# Antibody Fv variants against a DUF6299 domain-containing protein

The target was a DUF6299 domain-containing protein.

Target sequence: MRVSTRRLTVTALSALAAATAFTAPADARSHENSISVQEVGHISEDGHVTLYGTYACAPSSPRGVQIQLTLAQDATRLGFGGEEAVCDGREHDWSASASLELVDVHPGAAGAQARLQAASLNSGFGVRVSYLAQAERDIVLEEKHR

Starting Fv, numbered sequentially along each chain: VH: QVQLQESGPGLVKPSETLSLTCTVSGFSVSLHDLHWVRQAPGKGLEWLGVIFGSGKTKYNTPFTSRLTISVDTSKNQFSLKLSSVTAADTAVYYCARSIWSSPRHWGQGTLVTVSS VL: EIVLTQSPDFQSVTPKEKVTITCRASQSVDNFLHWYQQKPDQSPKLLIKHATVLVSGIPSRFSGSGSGTDFTLTINSLEAEDAATYYCQQSNNYPWTFGQGTKLEIK

Predicted starting complex, target first:
Amino acid sequence: MRVSTRRLTVTALSALAAATAFTAPADARSHENSISVQEVGHISEDGHVTLYGTYACAPSSPRGVQIQLTLAQDATRLGFGGEEAVCDGREHDWSASASLELVDVHPGAAGAQARLQAASLNSGFGVRVSYLAQAERDIVLEEKHR
Amino acid sequence: QVQLQESGPGLVKPSETLSLTCTVSGFSVSLHDLHWVRQAPGKGLEWLGVIFGSGKTKYNTPFTSRLTISVDTSKNQFSLKLSSVTAADTAVYYCARSIWSSPRHWGQGTLVTVSS
Amino acid sequence: EIVLTQSPDFQSVTPKEKVTITCRASQSVDNFLHWYQQKPDQSPKLLIKHATVLVSGIPSRFSGSGSGTDFTLTINSLEAEDAATYYCQQSNNYPWTFGQGTKLEIK
């Protein structure tokens, strides 16, 4: 039976100089960073929304790559996630949950964005976010029955 | 193929109600976020409001008392009514569909002139 | 309400040169910032979504960068057909707002 669910807090970690291949366009089959969102998400009886998907990121990726989600429904926008990605060039499942206690989210049509991102320190001050991959999808939120 | 087309009177008298319809094809009006945006001649774009797939609406602050956006699912149309118009409401009016956070599909726009 | 301020308001540019247009938000819009091109008598056309994502069918000479409050649209090697007015638009908060526009002409 699967499932591991993880809750993460976002921690900014610096990554110096990933080895960038300045060489030519690889075919679409090279070790590309990718992320996807499953079409169906769930709202649990205890008032949590869960989204699902897959991702892949190259071993040369910065440390501290995280999965960040945004769920949009009507005027509501809910950001959550922060699970650290395993960047080994292989595809992995992800799932992320958030409480709906303080937000108006209900079953039905919604939109989702998922991002693989890393934070780095600017030379000086501040934090810079770089996006390794992102995906957007129209989704449906369903009540999950147990 | 997603298409949106605005229709309605091109001339409206001051103090009357401006009424426009957007006829859509390639999608169902009940499943997407549907927007009205306008542009006064020589000016920038102004977001007026949205009707969500749920039927809820959100209007830009200056328009909350005069603007109504509604949907007719049987005709696959959505509409705009703007009451008590003045010359300041003269503009090209666009209907648009957003997939979830950015309008990608726009109608061609229709000019409405408010004049005596 | 989030105010978007574009710079410059107007720019006259020689073909094949690089053009940079900036958009500054009065408060953070995360990456929910989009760029449109509008030619005379046409509806706006989405170029870049979510700050950096090139829309399918848009030429690769267009690119976007930035997050939070400071955003940039770049046109590498300008072409004559790129003469238009460019708008940024944020979708982070309601009401949605547009920048005032940047008109781009070819010398």
């Amino acid at each position: 039976m699967r499932v591991s669910t993880r809750r993460l807090t976002v921690t900014a970690l610096s990554a110096l100089a990933a080895a960038t291949a300045f060489t030519a366009p690889a075919d679409a089959r090279s070790h590309e960073n990718s992320i996807s969102v499953q079409e169906v998400g769930h709202i649990s009886e205890d008032g949590h929304v869960t989204l699902y998907g897959t991702y892949a990121c190259a071993p040369s990726s910065p440390r501290g790559v995280q999965i960040q989600l945004t769920l949009a429904q009507d005027a509501t926008r809910l950001g959550f996630g922060g699970e650290e990605a395993v960047c080994d060039g292989r595809e992995h499942d992800w799932s992320a949950s958030a409480s709906l206690e303080l937000v108006d989210v209900h079953p039905g049509a919604a939109g989702a964005q998922a991002r693989l991102q890393a934070a780095s320190l600017n030379s000086g001050f501040g934090v810079r976010v770089s996006y390794l991959a992102q995906a957007e999808r129209d989704i449906v939120l369903e009540e999950k029955h147990r | 193929q997603v298409q949106l087309q605005e229709s309605g009177p091109g001339l409206v008298k001051p103090s009357e109600t401006l009424s426009l319809t957007c006829t859509v094809s390639g999608f169902s009006v009940s499943l997407h976020d549907l927007h009205w945006v306008r542009q006064a001649p020589g000016k920038g774009l102004e977001w007026l409001g949205v009707i969500f797939g749920s039927g809820k609406t959100k209007y830009n602050t200056p328009f909350t008392s005069r603007l109504t956006i509604s949907v007719d699912t049987s005709k696959n149309q959505f509409s705009l009514k703007l009451s008590s118009v003045t010359a300041a409401d003269t503009a090209v009016y666009y209907c648009a569909r957003s997939i979830w956070s950015s309008p990608r599909h726009w109608g061609q726009g229709t000019l409405v002139t408010v004049s005596s | 309400e989030i105010v978007l301020t574009q710079s410059p308001d107007f720019q006259s540019v020689t073909p094949k040169e690089k053009v940079t247009i900036t958009c500054r938000a009065s408060q953070s819009v995360d990456n929910f910032l989009h760029w449109y091109q509008q030619k005379p008598d046409q509806s706006p056309k989405l170029l870049i979504k979510h700050a950096t994502v090139l829309v399918s069918g848009i030429p690769s000479r267009f690119s976007g960068s930035g997050s939070g409050t400071d955003f940039t649209l770049t046109i590498n090697s300008l072409e004559a057909e790129d003469a238009a007015t460019y708008y940024c638009q944020q979708s982070n908060n309601y009401p949605w707002t547009f920048g005032q526009g940047t008109k781009l002409e070819i010398k």

All structures were computed rather than measured, and every effect on binding is a prediction drawn from them.

## Design 1: L:N31D

The replacement L:N31D put a carboxylate in place of an amide in CDR-L1 (H: and L: mark the binder's heavy and light chains, and target residues carry no prefix). The starting Fv could not be placed reliably on the target, so L:N31 had no assignable partners. The binder bearing L:N31D was predicted to stick to the target worse than the starting Fv. Its placement was also uncertain, leaving no contacts to explain the decline. The starting Fv remained the working design.

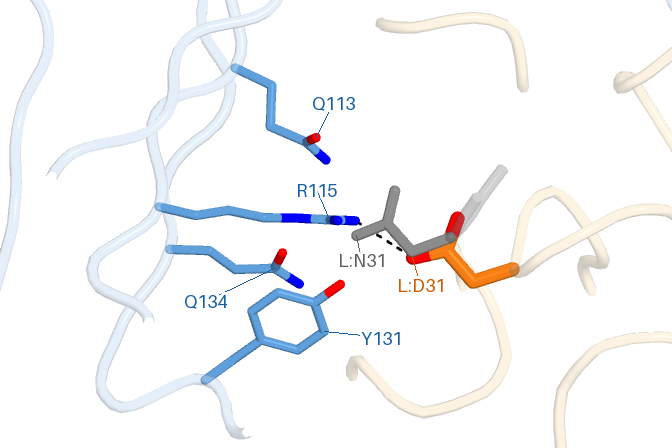
L:N31D with target Q113, R115, Y131 and Q134, showing the old side chain in gray, the new one in orange and the target residues in blue. Only one of the repeated predictions is pictured each time, with dashes for its possible hydrogen bonds; a bond that most other predictions lack is treated as absent in the text.

## Design 2: L:H50T

In CDR-L2, L:H50, whose partners were likewise undefined, was replaced by threonine. Computed binding after L:H50T was far stronger. The Fv now adopted a well-defined position, with L:T50 hydrogen-bonded to Q134 and E136 on a target strand. A short hydroxyl-bearing side chain probably fitted against these polar residues where the bulkier imidazole could not. This variant became the working design.

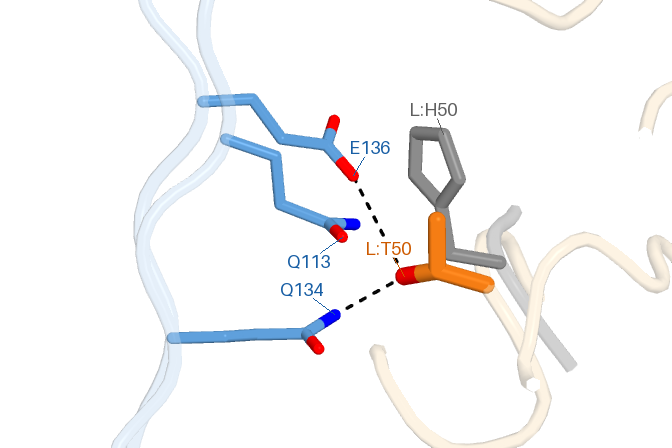
L:H50T with target Q113, Q134 and E136.

## Design 3: H:F52K

H:F52 in CDR-H2, which rested against the target loop residues D74 and A75, was changed to lysine. For the H:F52K variant, predicted binding deteriorated sharply. No dependable arrangement of the complex emerged. Although lysine could in principle pair with D74, a flexible, charged chain was apparently a poor substitute for a flat ring covering the loop. The replacement was not kept.

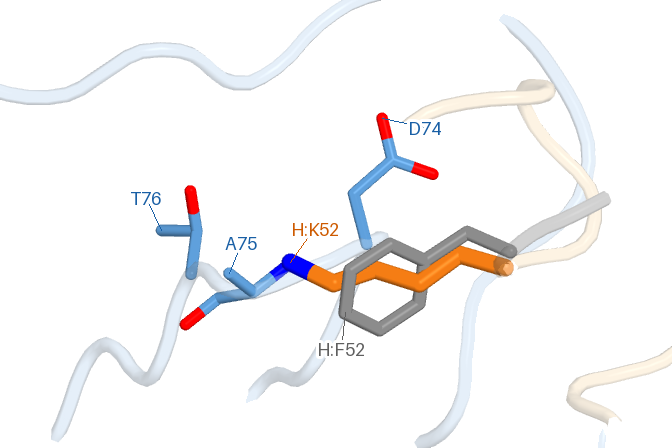
H:F52K, laid onto the earlier design's pose, with target D74, A75 and T76.

## Design 4: H:S54K and L:T50H

This design combined H:S54K in CDR-H2 with L:T50H in CDR-L2. H:S54 had formed a hydrogen bond to target D74, and L:T50 had bonded to Q134 and E136. Following these replacements, the binder was expected to hold the target far less tightly, and its position became uncertain. The return of histidine could have sufficed for the loss, given design 2, so the effect of H:K54 itself remained unknown. Neither replacement was carried forward.

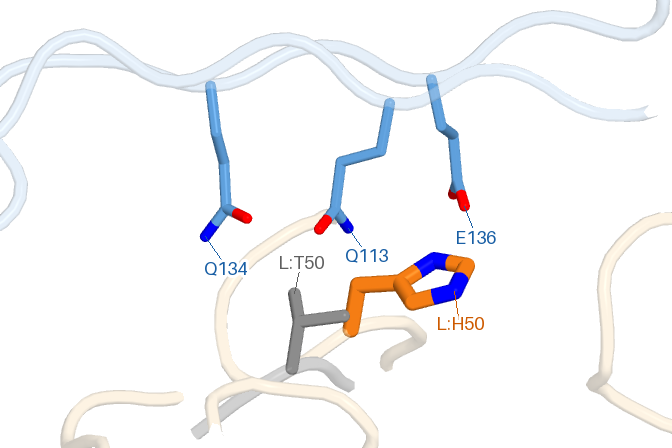
L:T50H with target Q113, Q134 and E136.

## Design 5: H:W100F and L:N31D

H:W100F in CDR-H3 was paired with L:N31D. H:W100 had lain across target T70, A72, G111, A112, Q113 and E136, and had hydrogen-bonded to the G111 backbone. L:N31 had made hydrogen bonds to R115 and Q134 while leaning against R115 and Y131. The binder bearing both replacements was predicted to stick better than the working design, and took its place.

H:F100 covered the same strand residues without the backbone hydrogen bond, and L:D31 exchanged the asparagine's contacts for a salt bridge with R115. Elsewhere, H:H32 gained packing and a hydrogen bond with D138, and L:F32 shifted from Q113 to R77. L:D30 lost its salt bridge to R115, and L:T50 lost its bond to E136. The smaller ring may have let the Fv settle differently, or position 31 may have offered R115 a better-placed charge. Neither replacement could be credited alone, since L:N31D had been tested singly only in an Fv without a defined binding position, where it was unfavorable.

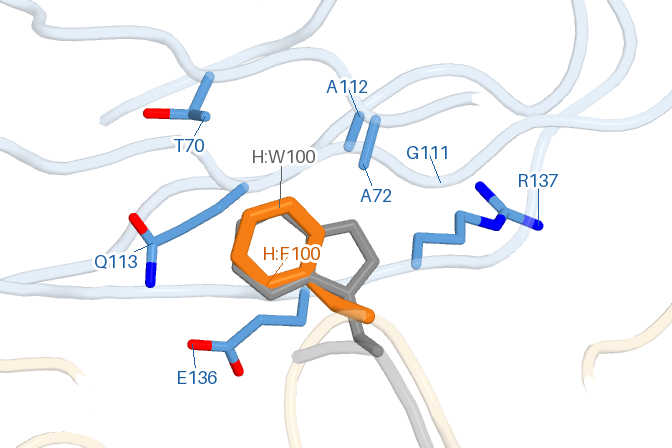
H:W100F with target T70, A72, G111, A112, Q113 and E136.

## Design 6: H:F100M

Methionine replaced H:F100, whose ring spanned target T70, A72, G111, A112, Q113 and E136. Modelled binding after H:F100M was much weaker. H:M100 reached all the same residues, so the identity of its partners did not explain the loss. A plausible reading was that this patch, with its small glycine and alanine residues, suited a rigid aromatic face better than a narrow, flexible chain. The working design retained H:F100.

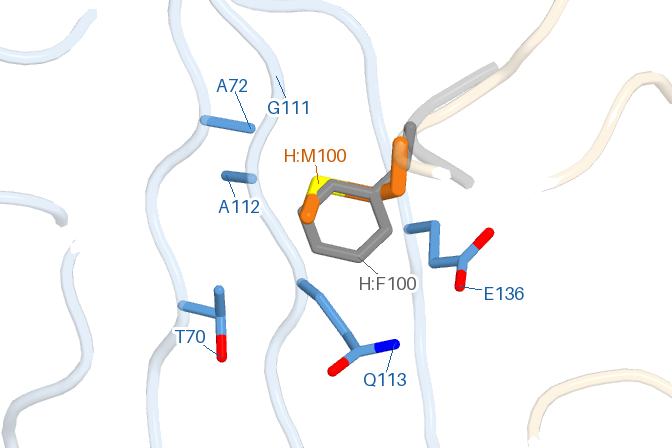
H:F100M with target T70, A72, G111, A112, Q113 and E136.

## Design 7: H:F52L

H:F52, still lying against target D74 and A75, was exchanged for leucine. For the H:F52L variant, binding was predicted to deteriorate greatly. As with lysine, the Fv could no longer be positioned with confidence. Because leucine preserved the nonpolar character of the site, the result suggested that the ring's shape or reach mattered beyond hydrophobicity alone. Phenylalanine stayed in place.

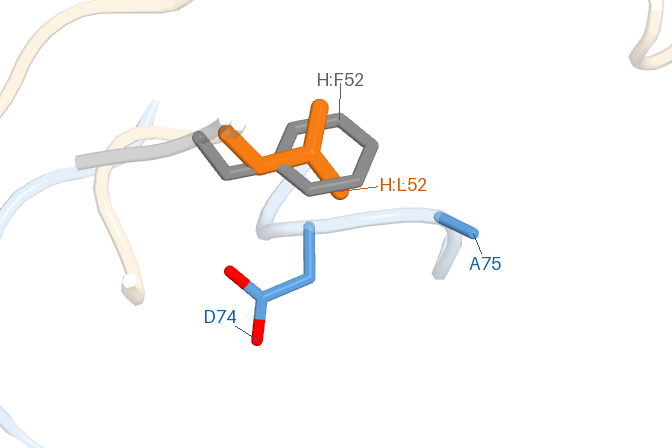
H:F52L, laid onto the earlier design's pose, with target D74 and A75.

## Design 8: L:V53E and L:W96F

L:V53E in CDR-L2 was introduced together with L:W96F in CDR-L3. L:V53 had only grazed target Q134, and L:W96 had made no persistent contact with the target. Following the two replacements, the Fv was expected to bind less tightly than the working design.

L:E53 pressed against Q134, L:F96 also lacked a stable target partner, and L:F32 lost its contact with R77. The added charge may have been costly to desolvate, or the tryptophan may have supported neighboring loops from within the Fv. These possibilities could not be separated, and both replacements were dropped.

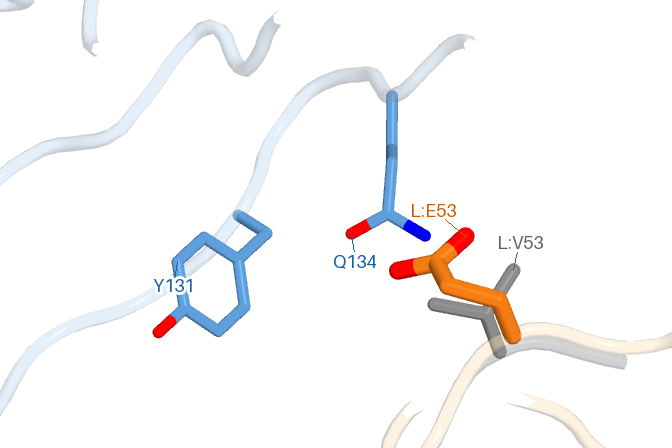
L:V53E with target Y131 and Q134.

## Design 9: L:D30G

Glycine replaced L:D30 in CDR-L1, which had lacked a lasting target contact since design 5. The binder bearing L:D30G was predicted to stick about as well as the working design. L:G30 did not engage the target either. With L:D31 paired to R115, the neighboring carboxylate appeared dispensable. The working design was left unchanged.

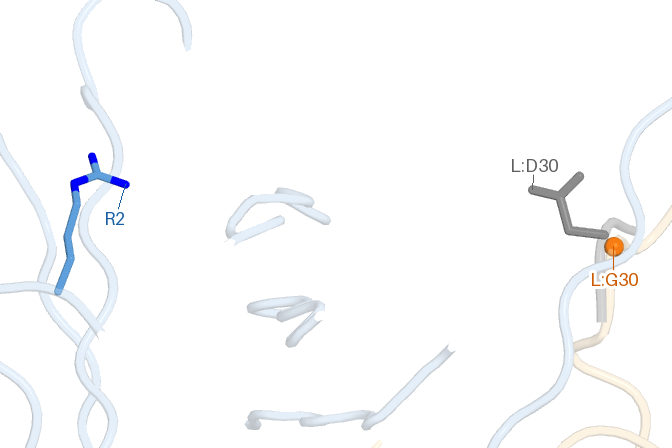
L:D30G with target R2.

## Design 10: H:I99F and L:Y94I

H:I99F enlarged a CDR-H3 residue that sat against target E136, while L:Y94I removed a CDR-L3 ring that contacted A75. Computed binding after this pair of replacements was far weaker, and the complex had no reliable geometry. Phenylalanine might have crowded the strand around E136, or isoleucine might have fallen short of A75, but neither was tested alone. H:I99 and L:Y94 were retained.

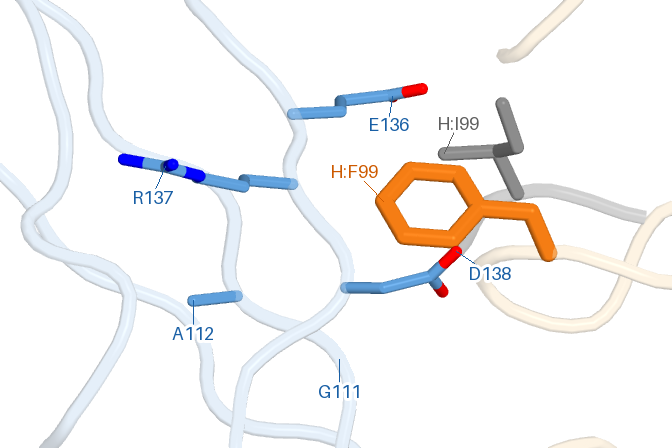
H:I99F with target G111, A112, E136, R137 and D138.

## Design 11: H:F52Y

H:F52Y added a hydroxyl to the ring that met target D74 and A75. For this variant, predicted binding deteriorated. H:Y52 stayed against D74 but no longer contacted A75. The decline was milder than with lysine or leucine, consistent with a preference for an aromatic ring, while the hydroxyl may have shifted that ring away from the alanine. The working design kept H:F52.

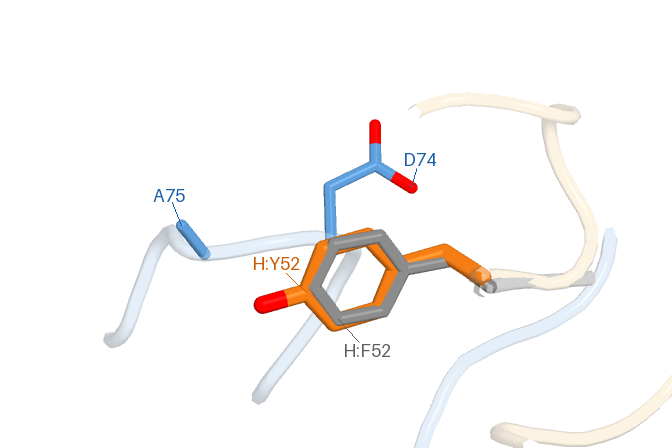
H:F52Y with target D74 and A75.

## Design 12: H:S101Y

H:S101 in CDR-H3, which had no consistent partner on the target, was replaced by tyrosine. Following H:S101Y, the binder was expected to bind the target more tightly. The new ring lay against A72 and R77, probably filling space that serine could not reach. Tyrosine is generally well suited to both an alanine methyl group and the long side chain of arginine. This packing apparently outweighed the loss of a salt bridge between H:K56 and D104 and of a backbone hydrogen bond between L:S91 and R77. The variant became the working design.

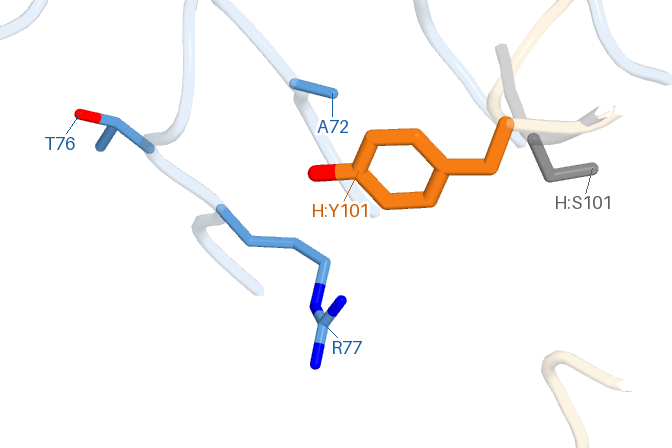
H:S101Y, with the old binder laid onto the new pose, and target A72, T76 and R77.

## Design 13: L:D31E

L:D31, the salt-bridge partner of target R115, was lengthened to glutamate. The binder bearing L:D31E was predicted to stick worse than the working design. L:E31 preserved the salt bridge and also lay along R115, and L:V53 came into closer contact with Q134. These additions did not account for the decline, although ordering a longer, more flexible side chain may have carried a cost. Aspartate was kept.

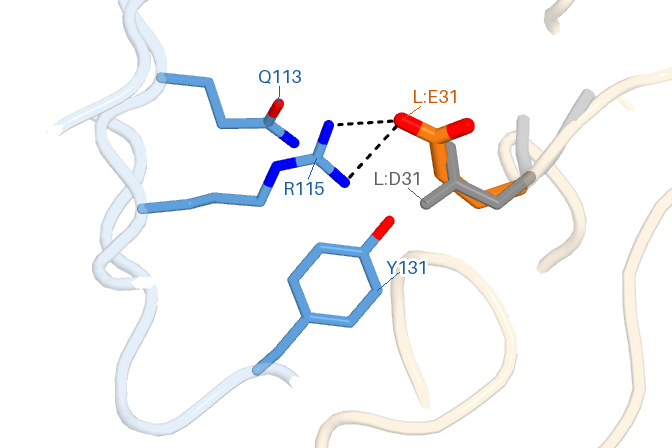
L:D31E with target Q113, R115 and Y131.

## Design 14: H:G53A

H:G53 in CDR-H2, which only brushed target A109, was changed to alanine. Modelled binding after H:G53A was about the same. H:A53 remained in marginal contact with A109, and H:K56 regained its salt bridge to D104 without an evident net benefit. The site seemed to have room for a methyl group but little use for it, and the replacement was not adopted.

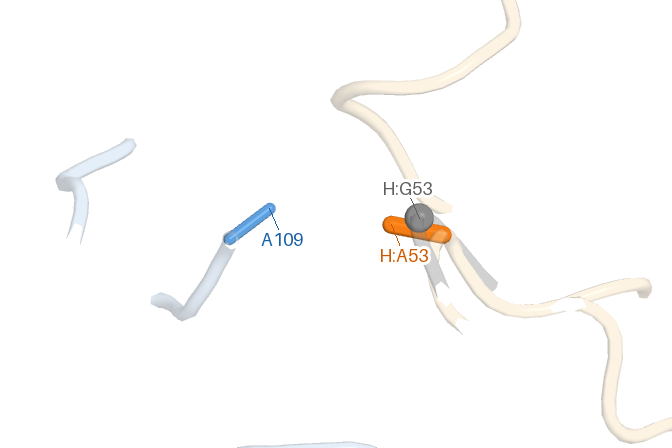
H:G53A with target A109.

## The Fv carrying H:W100F, H:S101Y, L:N31D and L:H50T

Design 12 was the best overall. It had a confidently modelled interface and was predicted to bind far better than the starting Fv.

Final sequence: VH: QVQLQESGPGLVKPSETLSLTCTVSGFSVSLHDLHWVRQAPGKGLEWLGVIFGSGKTKYNTPFTSRLTISVDTSKNQFSLKLSSVTAADTAVYYCARSIFYSPRHWGQGTLVTVSS VL: EIVLTQSPDFQSVTPKEKVTITCRASQSVDDFLHWYQQKPDQSPKLLIKTATVLVSGIPSRFSGSGSGTDFTLTINSLEAEDAATYYCQQSNNYPWTFGQGTKLEIK

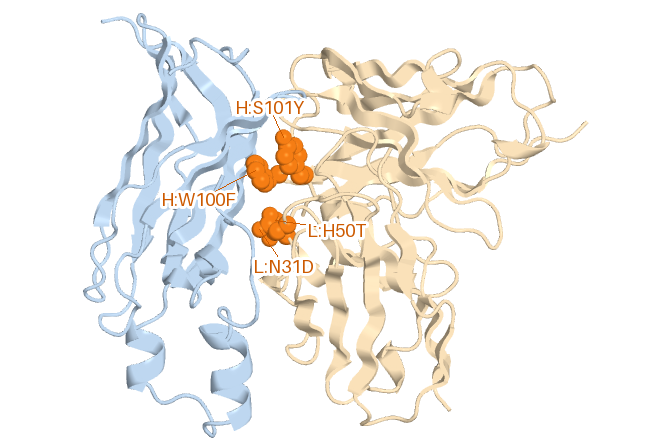
The whole final complex, with the target in pale blue, the binder in pale orange and the side chains that differ from the start as orange spheres.

The predictions favored aromatic rings over the target's strands and adjoining loop. H:F100 covered the patch around A72, G111 and A112, H:Y101 extended that cover to R77 alongside L:F32, and H:F52 and L:Y94 met the loop at A75.

Polar partners completed the favored interface. These included a small hydroxyl-bearing residue at L:50 for Q134 and a short carboxylate at L:31 for R115. H:S54 and H:K56 engaged D74, H:H32 and H:R97 engaged D138, and L:N92 bonded to R77, while E136 paired with the framework residue L:K49 and rested against H:I99. None of those latter binder residues was varied alone.

The predictions argued against histidine at L:50, methionine at H:100, glutamate at L:31, and lysine, leucine or, less severely, tyrosine at H:52. They also disfavored H:I99F with L:Y94I and L:V53E with L:W96F, but tolerated L:D30G and H:G53A. Overall, they favored side chains whose shape and length fitted the site, since retaining or adding contacts did not by itself improve predicted binding.